Student: The target is the phosphoenolpyruvate-dependent sugar phosphotransferase system protein EIIA 2, from Bacillota.

Target sequence: MVMKVYFTEANPETDVDAIYAAGNVLKEHQCVDERFIHACLKRETKYPTGLALGGGKAIAMPHGGADFVQQDSVSVLRTKAPIAFGRMEDATQTVPVQLVFNLAISSGKNHLVMLRRLMQLFQDENFLNECMTLCPEKAAVYVGKCLEEAQDD

Starting minibinder: DEFREYLEDFREIVRILSSNSSEAREYFSDRAKEFREIYEEYKDSGGDSEEAVEKFEKFLEKI

The two are predicted to dock like this:
Amino acid sequence: MVMKVYFTEANPETDVDAIYAAGNVLKEHQCVDERFIHACLKRETKYPTGLALGGGKAIAMPHGGADFVQQDSVSVLRTKAPIAFGRMEDATQTVPVQLVFNLAISSGKNHLVMLRRLMQLFQDENFLNECMTLCPEKAAVYVGKCLEEAQDD
Amino acid sequence: DEFREYLEDFREIVRILSSNSSEAREYFSDRAKEFREIYEEYKDSGGDSEEAVEKFEKFLEKI
């Protein structure tokens, strides 16, 4: 699986704003077409992607619109303040998210593979700490390397 | 086959989440059971069921 990784910082107020911020990066790099962000927003409403990881940390993985993906990619957004995302396993609750992994994956197989790899990485405190501390350019390289190494397992 | 690989990925996600949250583990375990049912229908059709493929596509919207 060949995957482009982008990492940016923003200070959005809502999960909707966060998904726009992350998805616009993918659009600007021509990884997705103009319909992708709306597909992610629509899906997030019905099937929220927030996941609590323990230790007060949480992530979100907005995705959808596989038909609108032109290049398999992930846009990671780090926020200064936590953003409330609906909880994956219980949509009536929210979790405070500072790392948003917006996934643009064109096939169902690659999507599940990426979910498995990300779940492995989320159990690694070093991975989460590096995503919270590295400057965006170095964080993008780091995340890309981590995803490649999970592939090799 | 491709669908069997999907089931293996679900099993691994459930295994990874065993130490994270019992609610997250249960959620993915339920999704794995749903996928297994679709896979069995697909397999029983000899890989030829349009309904099974459509069910799989709808299922992917949930994950």

All structures and binding effects here are computed, not measured. What is the net effect of the binder mutation Phe28Met?

Tutor: A predicted gain in binding. Phe28 rests against target Met88, whereas Met28 has no steady partner. However, binder Leu17 now reaches target Leu51 and Met88, and binder Glu12 hydrogen-bonds to target Gln120. The flexible side chain may help indirectly, by letting other residues settle. This variant becomes the baseline.

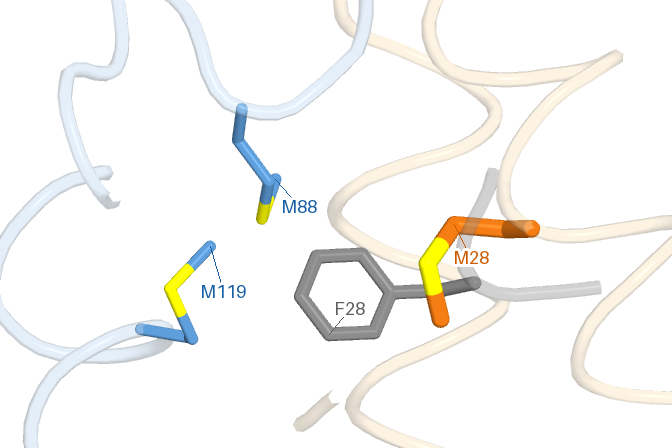
Phe28Met near target Met88 and Met119, with the old side chain gray, the new one orange and target residues blue. Here and below, any dashes link polar atoms that lie close in one sampled model; only those that persist from model to model count as bonds in the text.

Student: Summarise the binding consequence of Glu12Thr.

Tutor: Essentially unaltered binding is predicted. On the first helix, Glu12 touches target Arg116 and hydrogen-bonds to Gln120. Threonine touches both without that bond, which suggests the bond is dispensable. The baseline keeps Glu12.

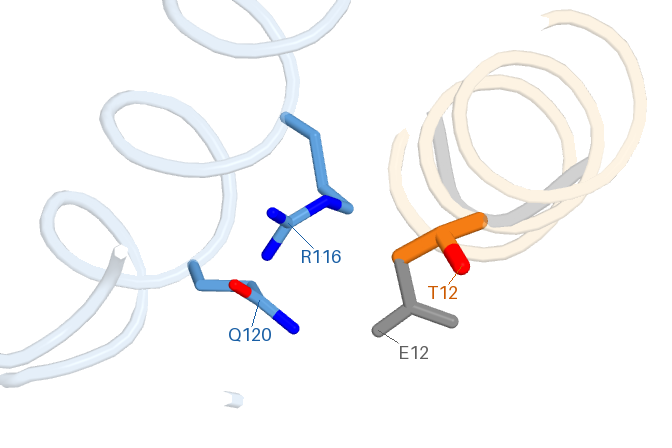
Glu12Thr beside target Arg116 and Gln120.

Student: What does Ile16Thr do to binding?

Tutor: It greatly weakens predicted binding. Ile16 lies against Met119, Gln120 and Gln123 on a target helix, and with threonine the binder cannot be placed reliably. A smaller, more polar side chain probably covers that patch poorly.

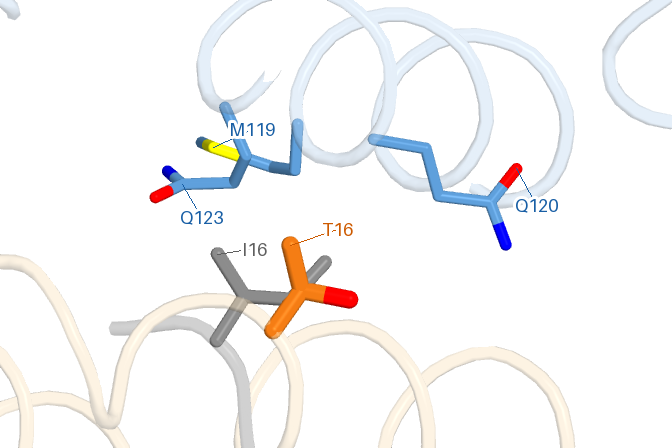
Ile16Thr with target Met119, Gln120 and Gln123.

Student: Would Ile13Lys strengthen the binder's grip?

Tutor: No, the modelled grip is far weaker. Ile13 nestles against target Leu115 and Arg116, while the lysine variant finds no dependable binding position. A long, positive side chain plausibly suits neither the hydrophobic leucine nor the positive arginine.

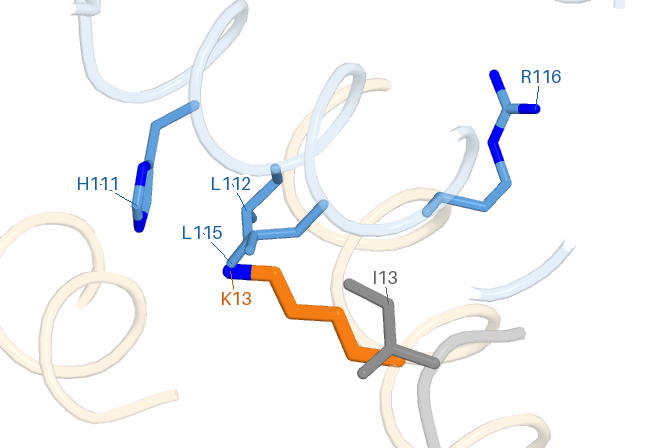
Ile13Lys overlaid on the earlier pose, with target His111, Leu112, Leu115 and Arg116.

Student: What is the net effect of Glu5Asp?

Tutor: A predicted loss in binding. Glu5, early in the first helix, contacts target Lys109, and with aspartate the binder's position becomes uncertain. The charge is the same, so the shorter reach may be responsible.

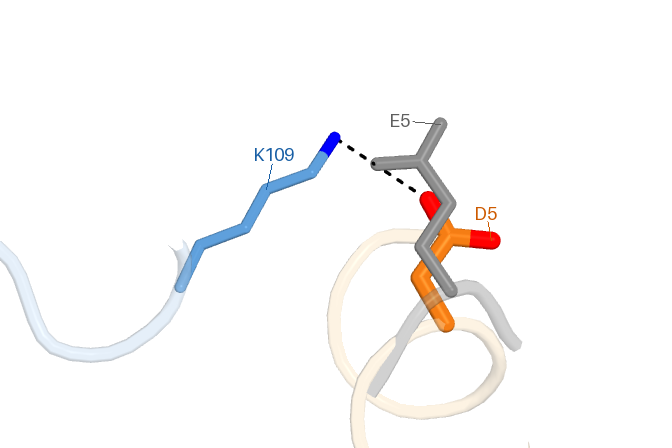
Glu5Asp beside target Lys109.

Student: Sum up what Asp9Leu means for binding.

Tutor: Reduced binding is expected. Asp9 touches target Leu112 and Val113 and forms a salt bridge with Arg116. Leucine touches all three but cannot pair with the charge. Other contacts rearrange, including a new salt bridge from binder Glu12 to that arginine, but apparently do not compensate.

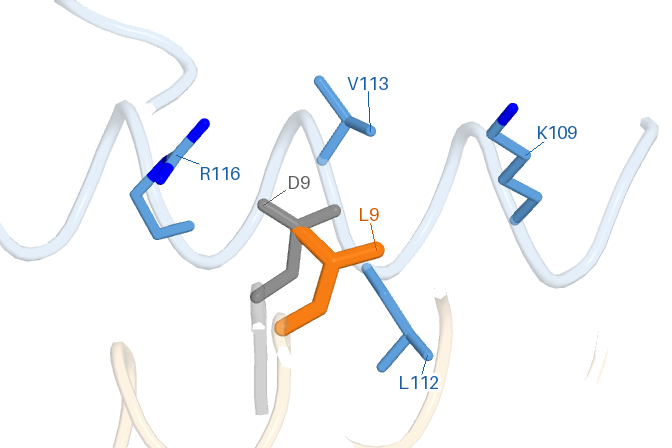
Asp9Leu with target Lys109, Leu112, Val113 and Arg116.

Student: What does Asp9Val do?

Tutor: It also weakens predicted binding. Valine still touches target Arg116, but loses the salt bridge and the contacts with Leu112 and Val113. Both hydrophobic replacements suggest that the negative charge matters here, and Asp9 stays.

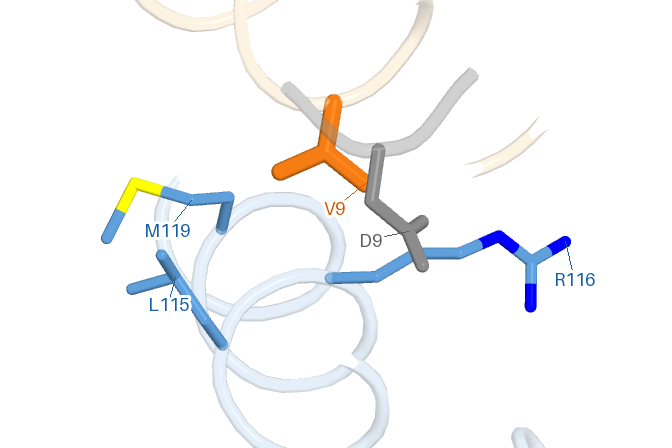
Asp9Val with target Leu115, Arg116 and Met119, the old binder overlaid on the new pose.

Student: Would Leu17Met tighten the grip?

Tutor: Yes, it strengthens computed binding. Leu17 contacts target Leu51, Met88 and Met119, and methionine keeps Leu51 and Met119. Meanwhile, binder Ser21 gains a hydrogen bond to target Arg87, and binder Ala24 meets target Glu89. The unbranched chain may let the binder sit better against that loop. Met17 joins the baseline.

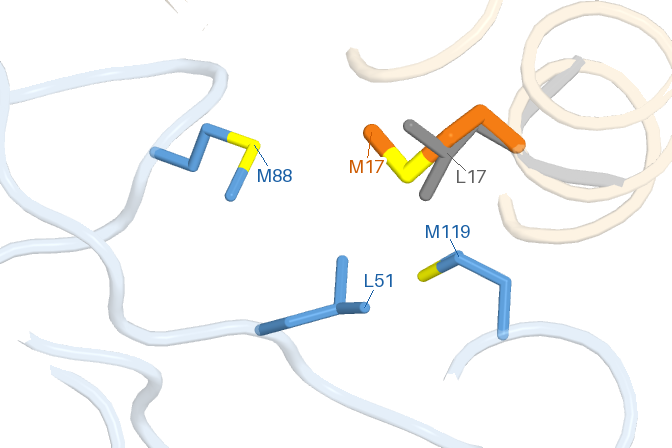
Leu17Met among target Leu51, Met88 and Met119.

Student: What is the net effect of putting Ile63Lys into that baseline?

Tutor: A large predicted loss. Ile63, the binder's last residue, hydrogen-bonds through its backbone to target His63. Lysine could make the same bond, yet no trustworthy complex emerges. In the earlier pose it would lie near target Lys42, Arg43 and Lys46, so charge repulsion is a plausible cause.

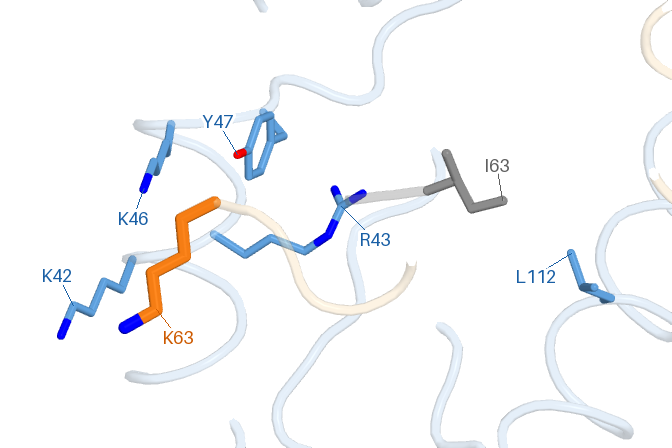
Ile63Lys overlaid on the earlier pose, with target Lys42, Arg43, Lys46, Tyr47 and Leu112.

Student: Summarise the consequence of Tyr6Phe.

Tutor: Reduced binding is predicted. Both rings lie against target Lys109 and Leu112 from the first helix. Only the hydroxyl is removed, and the contacts do not explain the loss.

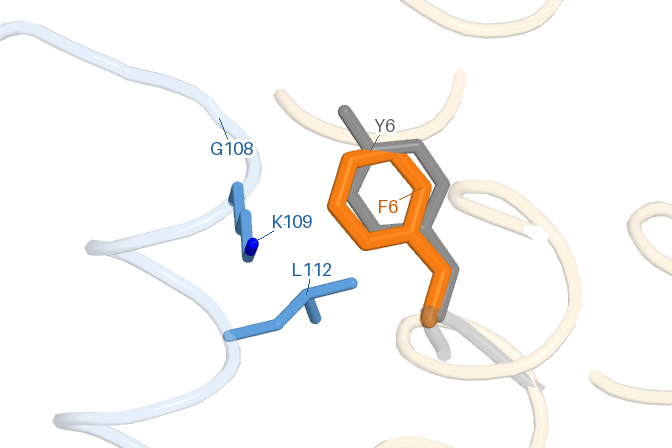
Tyr6Phe with target Gly108, Lys109 and Leu112.

Student: What does Asn20Asp+Lys62Arg+Ile63Lys do to binding?

Tutor: It sharply weakens predicted binding, leaving the binder's placement unresolved. In the baseline, Asn20 hydrogen-bonds to the backbone of target Ala52, Lys62 leans on target Tyr47, and the backbones of Lys62 and Ile63 bond to target Arg43 and His63, respectively. Ile63Lys is damaging alone and could account for this, so the other two mutations cannot be judged.

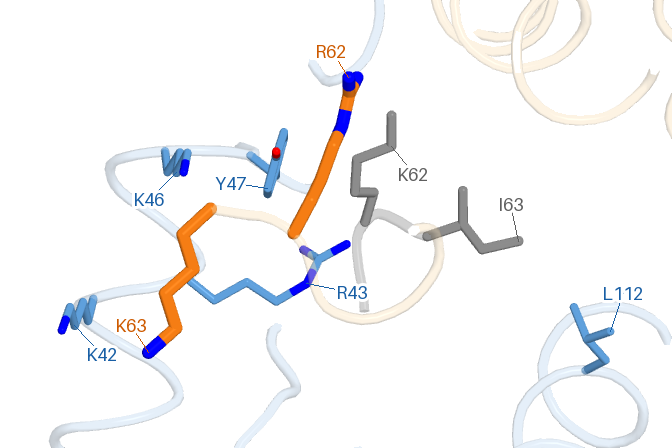
Lys62Arg+Ile63Lys overlaid on the earlier pose, with target Lys42, Arg43, Lys46 and Tyr47.

Student: Would Glu23Asp strengthen the grip?

Tutor: No, modelled binding stays roughly where it was. Either acid on the second helix forms a salt bridge with target Arg87. Aspartate loses contact with target Glu89 and sits near the like charge of Asp90, apparently at little cost. The baseline keeps Glu23.

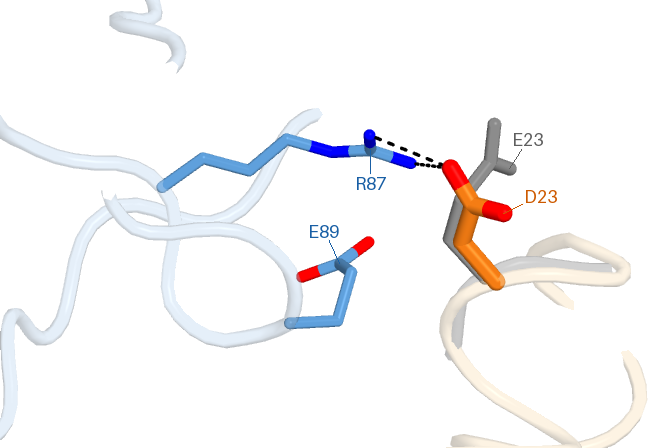
Glu23Asp beside target Arg87 and Glu89.

Student: What is the net effect of Tyr27Ala?

Tutor: A large loss in predicted binding, with no reliable fit to the target. Tyr27, on the second helix, covers Met88 and Glu89 in a target loop. Alanine is probably too small to replace the ring's surface.

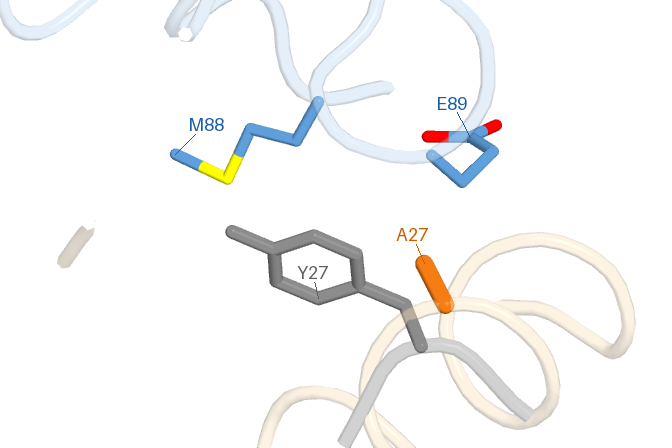
Tyr27Ala beside target Met88 and Glu89.

Student: Summarise the consequence of Glu5Asp+Phe56Trp+Ile63Arg.

Tutor: Greatly reduced binding is predicted, and the bound arrangement is uncertain. In the baseline, Glu5 pairs with target Lys109, Phe56 on the third helix grazes target Leu112, and Ile63's backbone bonds to target His63. Glu5Asp is unfavorable alone, and arginine repeats the positive charge tried at position 63. Both may contribute, and tryptophan's effect cannot be separated.

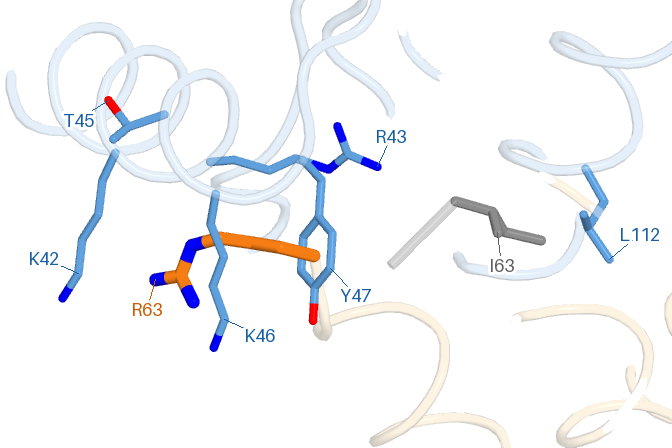
Ile63Arg overlaid on the earlier pose, with target Lys42, Arg43, Lys46 and Tyr47.

Student: What does Ile13Thr do to binding?

Tutor: It strengthens predicted binding. Threonine retains the contacts with target Leu115 and Arg116 and adds Met119. Binder Ser19 gains a hydrogen bond to target Gln123, and binder Phe35 and Phe56 settle against target Leu112, although binder Glu5 loses its salt bridge and Asp9 some packing. Unlike lysine, threonine is compact, uncharged and branched like isoleucine, which may permit a closer fit. Thr13 enters the baseline.

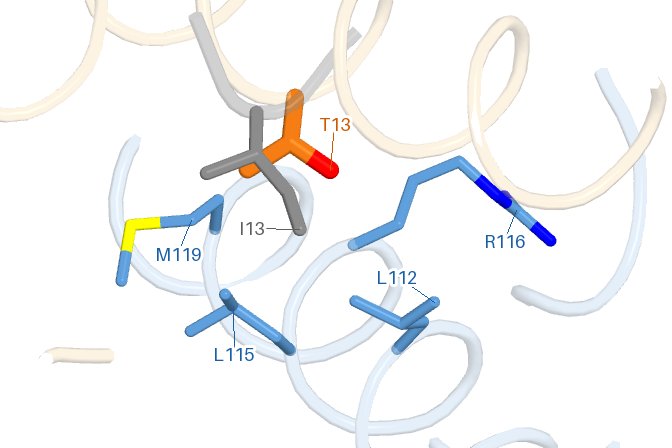
Ile13Thr with target Leu112, Leu115, Arg116 and Met119.

Student: Would Tyr6His improve the grip?

Tutor: No, the computed grip weakens. Histidine touches target Lys109 and Leu112 just as tyrosine does. Its smaller, more polar ring may cover them less well, but the contacts leave the cause open.

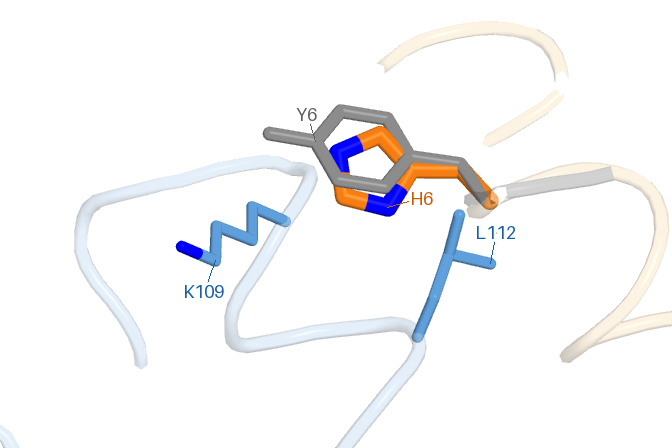
Tyr6His beside target Lys109 and Leu112.

Student: What is the net effect of Phe10Val?

Tutor: A large loss in predicted binding. Phe10, on the first helix, presses against target Leu112 and Leu115, and with valine it is unclear where the binder sits. Valine is also hydrophobic, but probably too short to fill the ring's place against both leucines.

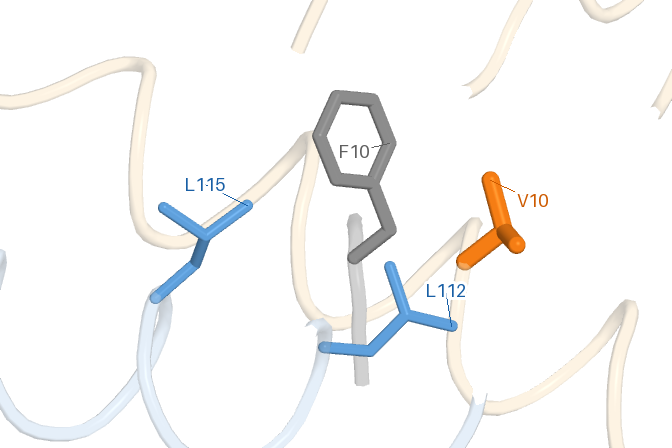
Phe10Val beside target Leu112 and Leu115.

Student: Summarise the consequence of Tyr6Met+Asn20Ile+Ala24Gly.

Tutor: Enhanced binding is predicted. Met6 keeps tyrosine's contacts with target Lys109 and Leu112. Ile20 trades asparagine's hydrogen bond to target Ala52 for packing against Leu53, Met119 and Gln123. Gly24, like alanine, only brushes target Leu51 and Glu89. Elsewhere, binder Ile63 gains a backbone bond to target His111, while binder Thr13 loses target Met119. The new hydrophobic packing at position 20 could explain the gain, but no variant isolates it. All three mutations are carried forward.

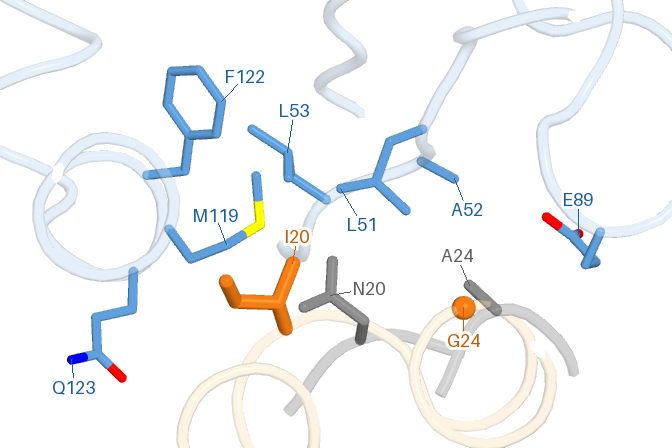
Asn20Ile+Ala24Gly with target Leu51, Ala52, Leu53, Glu89, Met119 and Gln123.

Student: What does Tyr27Phe do to binding?

Tutor: It weakens modelled binding. Phenylalanine lacks the hydroxyl but still covers target Met88 and Glu89, so the local contacts offer no explanation. Elsewhere, binder Glu23 gains a salt bridge with target Arg87, but binder Thr13, Ile20 and Met28 lose target Arg116, Met119 and Met88, respectively, which may reflect a less snug fit. Tyr27 stays.

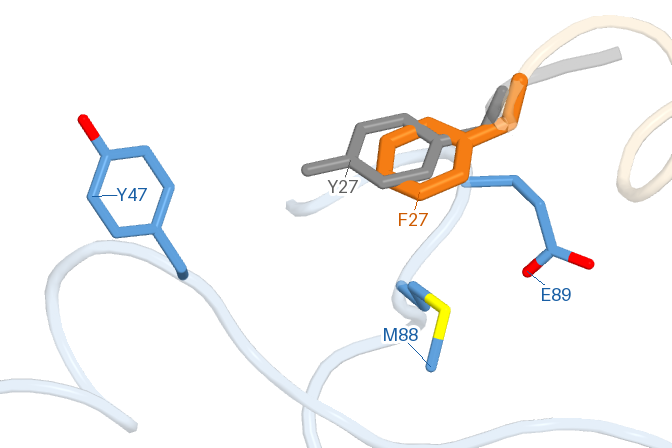
Tyr27Phe with target Tyr47, Met88 and Glu89.

Student: Which design comes out best overall?

Tutor: The one carrying Tyr6Met+Ile13Thr+Leu17Met+Asn20Ile+Ala24Gly+Phe28Met, which is predicted to bind far better than the starting design, with a confidently modelled interface.

Final sequence: DEFREMLEDFRETVRIMSSISSEGREYMSDRAKEFREIYEEYKDSGGDSEEAVEKFEKFLEKI

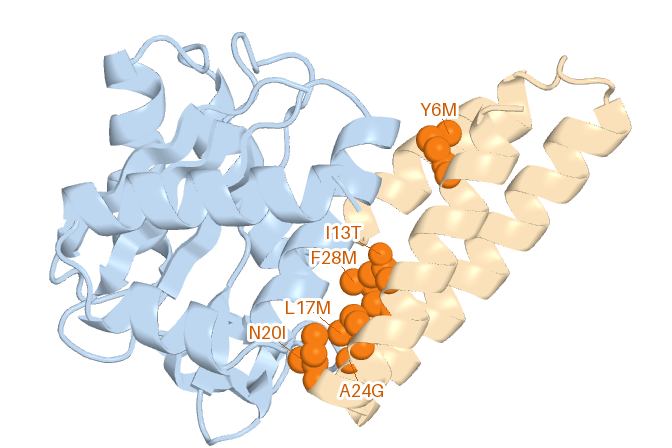
The whole final complex, with the target pale blue, the binder pale orange and the side chains that differ from the start as orange spheres.

Student: What does this target want from a binder?

Tutor: The predictions favor a first helix that covers the hydrophobic surface formed by target Leu112, Leu115, Met119, Leu51 and Leu53. On the binder, that means a large ring at position 10, a compact, uncharged threonine at 13, isoleucine at 16 and flexible methionine at 17. Met6, Ile20 and Gly24 are favored as a set. Alongside this packing, binder Glu5 and Asp9 supply acids for target Lys109 and Arg116. On the second helix, tyrosine at 27 and methionine at 28 suit the target loop around Met88. Binder positions 12 and 23 tolerate threonine and aspartate, respectively.

The predictions argue against shrinking binder positions 5, 10, 16 or 27, even by just Tyr27's hydroxyl, against replacing Asp9 with a hydrophobic residue, and against phenylalanine or histidine at 6. They also favor keeping positive charge off binder positions 13 and 63, which lie near the target's own positive side chains.